# An antibody Fv against a DUF4143 domain

A leucine ends the target sequence, a DUF4143 domain-containing protein from Pseudomonadota, and in the starting model it nestled between the antibody's heavy and light chains. The rest of the site was largely hydrophobic strands and loops, with acidic residues alongside.

Target: MEVDFVLESTDRQLIGIEVKAAATVTHDDFRGLKKLQTLTGKRFVSGIVLHDGDQALPFGEGLWAVPFAML

Starting Fv: VH: EVQLVQSGAEVKKPGESLKISCKGSGYSDRFYFIGWVRQMPGKGLEWMGVILVVISATRYSPSFQGQVTISADKSISTAYLQWSSLKASDTAMYYCARRDLYLNRSTLRLGKPVWGKGTTVTVSS VL: QSVLTQPPSASGTPGQRVTISCSGSSSNIGSNSVYWYQQLPGTAPKLFIYRNNERASGVPDRFSGSKSGTSASLAISGLRSEDEADYYCAAIDGSEGSLVFGTGTKVTVL

Predicted structure:
Amino acid sequence: MEVDFVLESTDRQLIGIEVKAAATVTHDDFRGLKKLQTLTGKRFVSGIVLHDGDQALPFGEGLWAVPFAML
Amino acid sequence: EVQLVQSGAEVKKPGESLKISCKGSGYSDRFYFIGWVRQMPGKGLEWMGVILVVISATRYSPSFQGQVTISADKSISTAYLQWSSLKASDTAMYYCARRDLYLNRSTLRLGKPVWGKGTTVTVSS
Amino acid sequence: QSVLTQPPSASGTPGQRVTISCSGSSSNIGSNSVYWYQQLPGTAPKLFIYRNNERASGVPDRFSGSKSGTSASLAISGLRSEDEADYYCAAIDGSEGSLVFGTGTKVTVL
């Protein structure tokens, strides 16, 4: 299972982040984050794919595509 | 209350290195992006790039890729813009801008942009 | 790097309507939302319009934005002296993976 970044808070909550150099995001881009979510259960707070598009888009419970090139 | 404090004005010669800073206050425990914008004297705004500070992931404008380095030290809530060798054409005002990412149960939110006051960089022989 | 094209200036008398055009391409305005920034003399830019036509908090309703094809427009109705500023459009360019600004328009109140 590969996720570019996994962040853990002091209360052991987890956030996964993937970086994609493309504007189009698909469910396959969330494969690693979904595995992390399953393995960690309630500790998993959110998974994010950073992309080159302009919209924040939901991809299931706690999973998001988030724009990177912004102000 | 979030405020961005940019480092002071710089007067440099061509060929010198420089690292300017953008320090946030108030919200050190949030996920946030810092973007950098150049404005040459009497000219328009140019987006240089952005960093997601928590992971130091960067994206550069094609015009600035390889010309500057954007970095951060999240332990002190500070982002940096750095040149290895300044040119006279680097004379400009440099703004940083911050947007927070709120990672909550049901809704993703991007905060309002907050801008620093800018850092004036003058490069002349 | 791509740039969005704006007229260099626009002017009107108090109470008039001023419009500012912003021309781009299919990879930026044609595919992505348009943002507008106001920059008062000697200050940092301020977001006025996002997602083509939505006003940022605190922005008067006399400011409005629109988009058609690869072009966008900012309209200021009921022009006031405090509207004298530089205005920049912006959009993400998906082919470059970057934000691109317009060339800027100086609005003068006569």

All structures and binding effects here were predicted, and none was measured. Antibody residues are marked heavy or light and numbered sequentially along each chain; unmarked residues belong to the target. Each variant was built on and compared with the template, the best design up to that point.

## Heavy F33V and light S98L

Heavy Phe33 in CDR-H1 lay against Leu50, Phe68 and Met70, while light Ser98 in CDR-L3 grazed Ala69. Calculations indicated that the pair was neutral toward complex formation, and the template stood. The valine reached only Phe68, and the leucine remained peripheral. New contact between heavy Leu52 and Phe68 may have offset the missing ring.

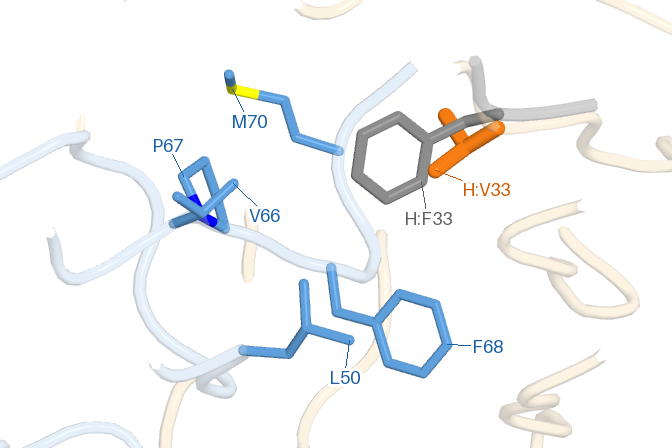
Heavy F33V near Leu50, Phe68 and Met70, with the old side chain gray, the new one orange and target residues blue. The close-ups each come from a single predicted structure, whose polar contacts are dashed; the description keeps to bonds found in a majority of the models.

## Heavy L52W and light N32F

Heavy Leu52 in CDR-H2 touched Leu50, and light Asn32 in CDR-L1 touched Asp54. Predicted affinity worsened, so neither mutation was kept. The tryptophan added Val66, Phe68 and Met70, and the phenylalanine added Ala23 and Gly53. However, heavy Phe33 lost Leu50 and Phe68, suggesting that the indole crowded out existing packing.

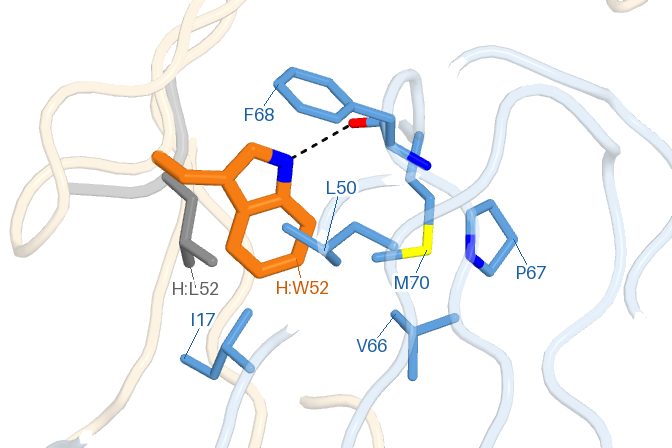
Heavy L52W beside Leu50, Val66, Phe68 and Met70.

## Light Y35R

Light Tyr35 in CDR-L1 only brushed Asp54. Its replacement was modelled as affinity-enhancing and entered the template. The arginine hydrogen-bonded to the Leu71 backbone as heavy Arg99 let go, and CDR-H3 gained hydrogen bonds to Lys42 and Ser46. A positive charge may have suited the chain's end, though the benefit could equally have come from CDR-H3.

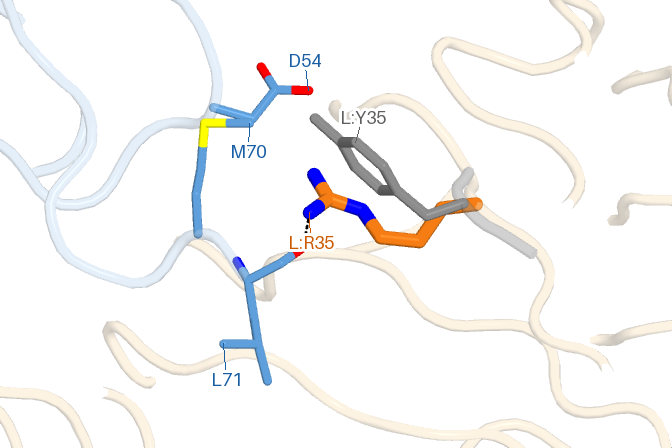
Light Y35R near Asp54, Met70 and Leu71.

## Heavy S106Y/L110F

In CDR-H3, heavy Ser106 skimmed Trp64 and heavy Leu110 rested on Met70. Calculations indicated that these mutations favored complex formation, and both were carried forward. The phenylalanine covered Val66 and Pro67 as well as Met70, and heavy Arg99 regained its bond to Leu71. Since the tyrosine made little contact, broader hydrophobic coverage at heavy 110 was the likelier cause, though it was not tested alone.

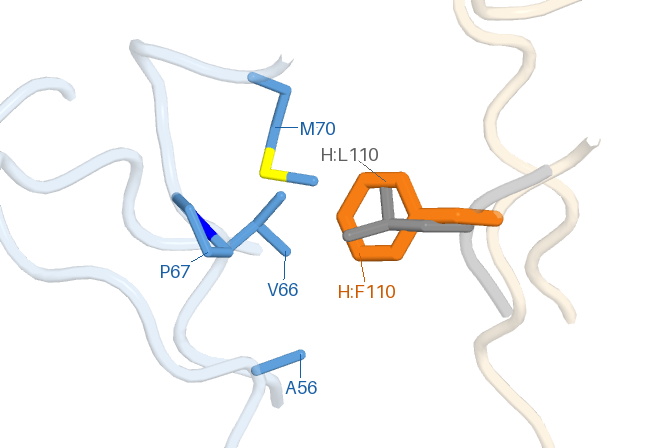
Heavy L110F among Ala56, Val66, Pro67 and Met70.

## Heavy F31Y/L52F

Heavy Phe31 in CDR-H1 covered Leu7, Ile15 and Ile17, and heavy Leu52 met Leu50. Predicted affinity held level, leaving the template in place. The tyrosine retained only Ile15, perhaps because its hydroxyl suited the nonpolar strands poorly. The new phenylalanine added Ile48, which may have compensated.

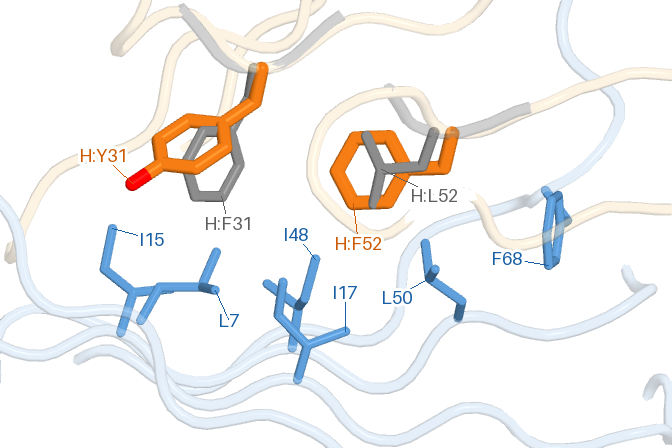
Heavy F31Y/L52F with Leu7, Ile15, Ile17, Ile48 and Leu50.

## Heavy R59F/L101N

Heavy Arg59 in CDR-H2 formed a salt bridge with Asp52 and leaned on Phe68; heavy Leu101 in CDR-H3 grazed Ile48 and Val66. The variant was modelled as strongly affinity-reducing and was dropped. The phenylalanine touched Val19, Leu50 and Phe68, while the asparagine found no stable partner. Losing the charge pair plausibly hurt most, although heavy Phe31 also slipped off Leu7 and Ile15.

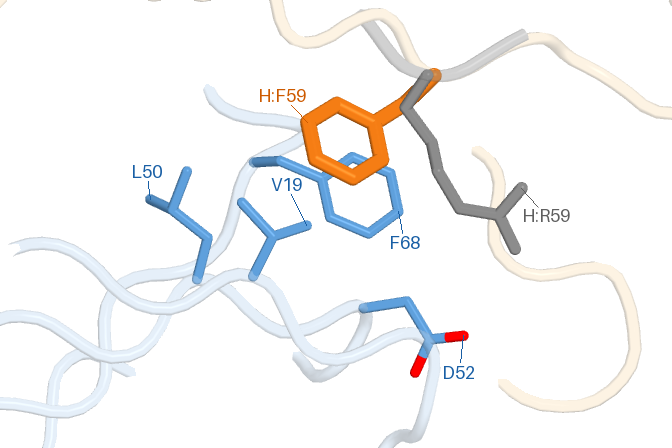
Heavy R59F near Val19, Leu50, Asp52 and Phe68.

## Heavy T107S

Heavy Thr107 in CDR-H3 made glancing contact with Trp64. Calculations showed essentially no effect on complex formation, and the template kept threonine. Serine was just as marginal, so the methyl group probably contributed little.

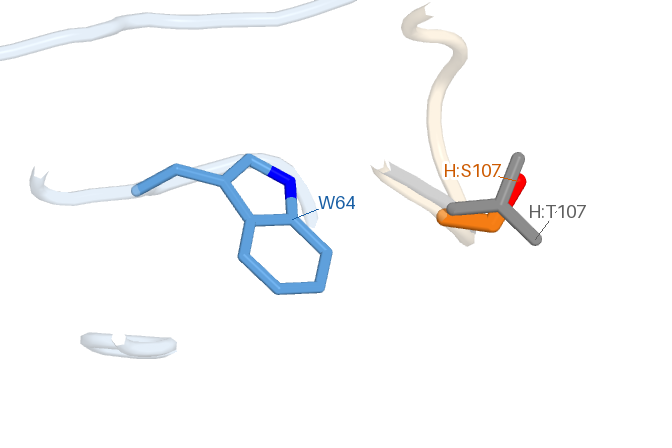
Heavy T107S beside Trp64.

## Heavy Y106N/L108S

Heavy Tyr106 lay at the fringe of Glu61 and Trp64, while heavy Leu108, also in CDR-H3, sat against Trp64. Predicted affinity fell, and the pair was discarded. The asparagine only brushed Trp64. The serine still touched it, but a small polar side chain presumably buried the indole less effectively.

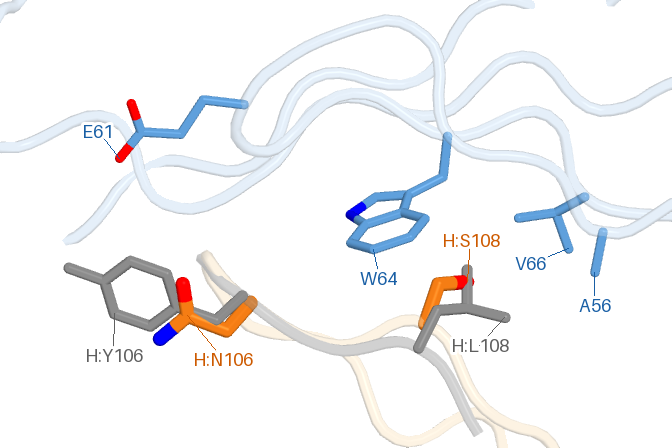
Heavy Y106N/L108S with Ala56, Glu61, Trp64 and Val66.

## Heavy R99D/L108M

Heavy Arg99 in CDR-H3 contacted Met70 and Leu71 and hydrogen-bonded to the latter's backbone; heavy Leu108 met Trp64. The variant was modelled as affinity-neutral and was not adopted. The aspartate touched only Ala69, while the methionine spread over Ala56, Trp64 and Val66. Either that packing balanced the loss, or the arginine mattered less than its contacts implied.

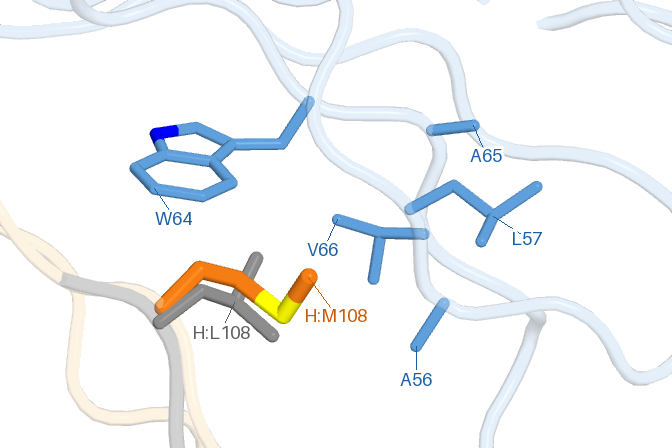
Heavy L108M near Ala56, Trp64 and Val66.

## Heavy L103S

Heavy Leu103 in CDR-H3 lay on Ser46 and Ile48. Calculations indicated a neutral effect on complex formation, so the template stayed. The serine hydrogen-bonded to Ser46, and heavy Phe31 picked up Ile48. This edge apparently accepted polar contact in place of hydrophobic packing.

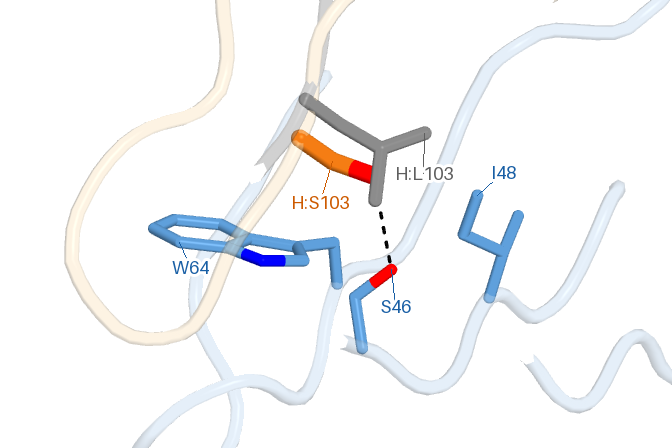
Heavy L103S with Ser46, Ile48 and Trp64.

## Light S33G/R35N

Light Ser33 in CDR-L1 hydrogen-bonded to Asp54 through both backbone and side chain, while light Arg35 by now barely reached Leu71. Predicted affinity improved, and this variant became the template. The glycine kept the backbone bond, and the asparagine had no lasting target contact. Heavy Val37 gained contact with Leu71 and heavy Trp47 bonded to the Met70 backbone, so smaller side chains may have let the target's tail settle between the chains.

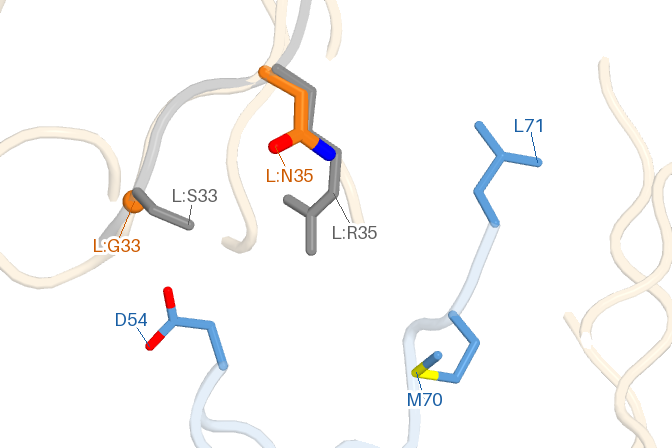
Light S33G/R35N near Asp54, Met70 and Leu71.

## Heavy I55M/Y106W

Heavy Ile55 in CDR-H2 fitted against Phe5, Leu7 and Ile17, and heavy Tyr106 skirted Glu61 and Trp64. The model rated the variant strongly affinity-reducing, and it was set aside. The methionine missed Leu7, heavy Leu52 lost Leu50, and the tryptophan stayed peripheral. Branched isoleucine may have fitted the strands better, but these modest changes did not fully explain so large a drop.

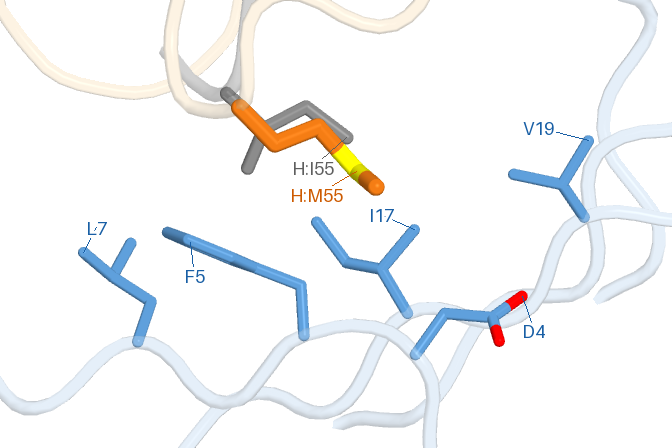
Heavy I55M against Phe5, Leu7 and Ile17.

## Light G33T/G97S

Light Gly33 bonded to Asp54 through its backbone, and light Gly97 in CDR-L3 grazed Asp52 and Ala69. Calculations indicated that the pair disfavored complex formation, so both glycines stayed. The threonine added a hydrogen bond to Asp54 and the serine one to Asp52, but heavy Trp47 lost its bond to Met70. The new bonds may not have repaid the cost of desolvating the aspartates or disturbing the tail.

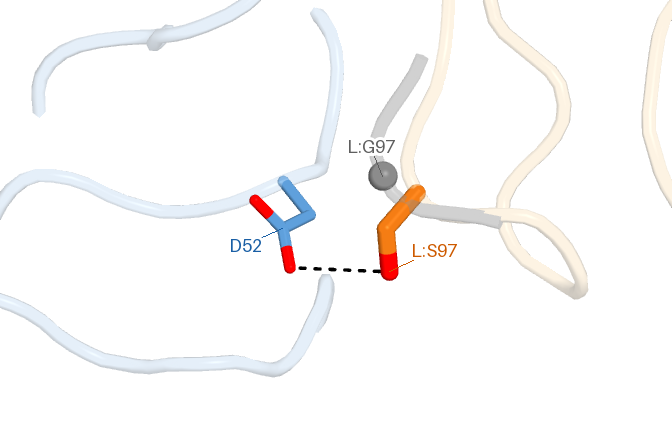
Light G97S beside Asp52.

## Heavy L103V/Y106F

Heavy Leu103 touched Ser46, and heavy Tyr106 remained loosely near Glu61 and Trp64. Predicted affinity was maintained, with no change of template. The valine contacted Trp64 instead, and the phenylalanine rested on Glu61. Neither the longer leucine nor the tyrosine hydroxyl appeared essential.

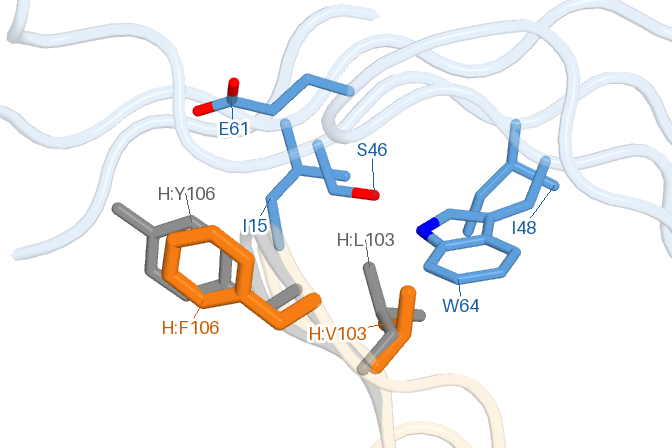
Heavy L103V/Y106F with Ser46, Glu61 and Trp64.

## Heavy V50P

Heavy Val50 in CDR-H2 abutted Phe68. The mutation was modelled as affinity-neutral and was not retained. Proline, similarly compact and nonpolar, kept that contact. New hydrogen bonds from light Asn35 and light Tyr37 to the Leu71 backbone may have balanced packing lost on Ile17, Met70 and Leu71.

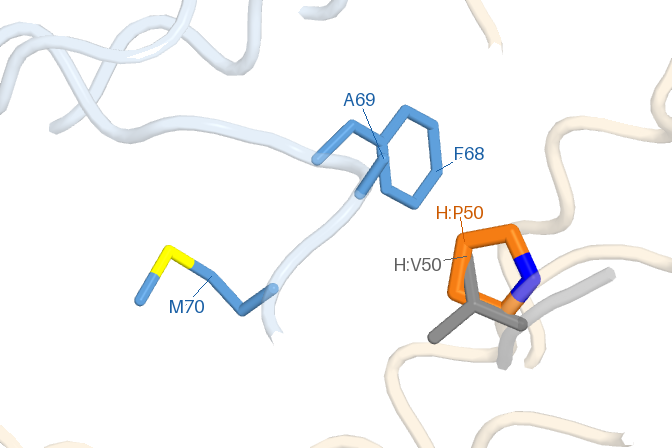
Heavy V50P near Phe68, Ala69 and Met70.

## Heavy V50I/L108Y

Heavy Val50 touched Phe68, and heavy Leu108 touched Trp64. By calculation, these mutations disfavored complex formation, and the template stood. The isoleucine added Met70, and the tyrosine kept Trp64 while bonding to the Ala56 backbone. Heavy Phe110 lost Ala56 and heavy Leu52 lost Leu50, suggesting that the added bulk displaced neighbors.

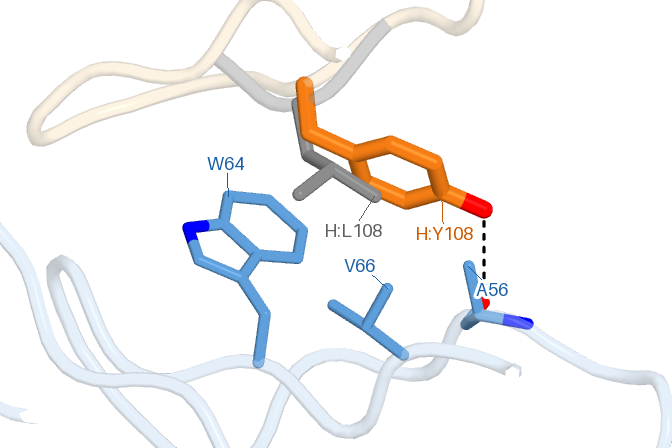
Heavy L108Y with Ala56, Trp64 and Val66.

## Heavy L52K/R59V

Heavy Leu52 lay on Leu50, while heavy Arg59 paired with Asp52 and touched Phe68. Predicted affinity worsened sharply, and the variant was rejected. The lysine contacted Leu50 and Phe68 and bonded to the latter's backbone; the valine kept only Phe68. The salt bridge was again gone, and placing a charge in a hydrophobic patch probably compounded the loss.

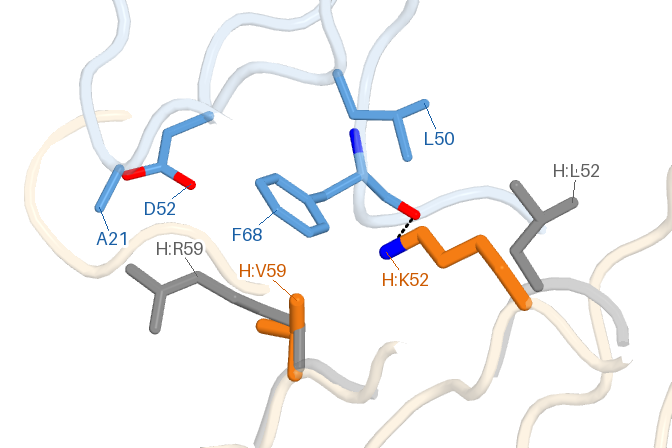
Heavy L52K/R59V near Leu50, Asp52 and Phe68.

## The resulting design

The best design was the light S33G/R35N variant, which differed from the start by heavy S106Y/L110F and light S33G/Y35N. It was predicted to bind far better than the starting Fv, with a confidently modelled interface.

Final Fv: VH: EVQLVQSGAEVKKPGESLKISCKGSGYSDRFYFIGWVRQMPGKGLEWMGVILVVISATRYSPSFQGQVTISADKSISTAYLQWSSLKASDTAMYYCARRDLYLNRYTLRFGKPVWGKGTTVTVSS VL: QSVLTQPPSASGTPGQRVTISCSGSSSNIGSNGVNWYQQLPGTAPKLFIYRNNERASGVPDRFSGSKSGTSASLAISGLRSEDEADYYCAAIDGSEGSLVFGTGTKVTVL

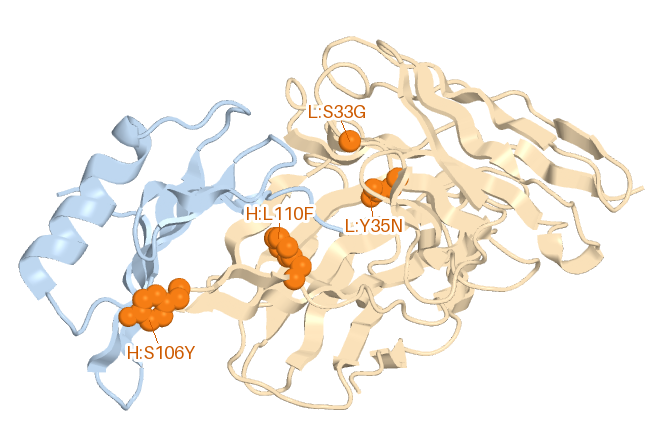
The final complex, with the target pale blue, the binder pale orange and side chains that differ from the start as orange spheres.

## What this target wants

The predictions favored a nonpolar pocket for Leu71, formed by heavy Val37, Trp47 and Trp115 with light Leu99 and Phe101. Heavy Phe31 and Ile55 covered the strand patch around Leu7 and Ile17, while heavy Phe33, Val50 and Leu52 together covered Leu50 and Phe68. In CDR-H3, the models favored an aromatic ring at heavy 110 over Val66 and Met70, and leucine or methionine at heavy 108 against Trp64.

Among polar contacts, the best-supported was heavy Arg59 with Asp52: both variants lacking it fared far worse, although each carried a second mutation. Near Asp54 and the tail, the predictions favored glycine at light 33 together with asparagine at light 35. Heavy 103 and 107 tolerated smaller residues.

Changes to avoid, all inferred from paired mutations, were tryptophan or lysine at heavy 52, methionine at heavy 55, serine or tyrosine at heavy 108, and hydroxyl side chains replacing the glycines at light 33 and 97. Extra contacts often brought no predicted gain when neighboring residues lost theirs.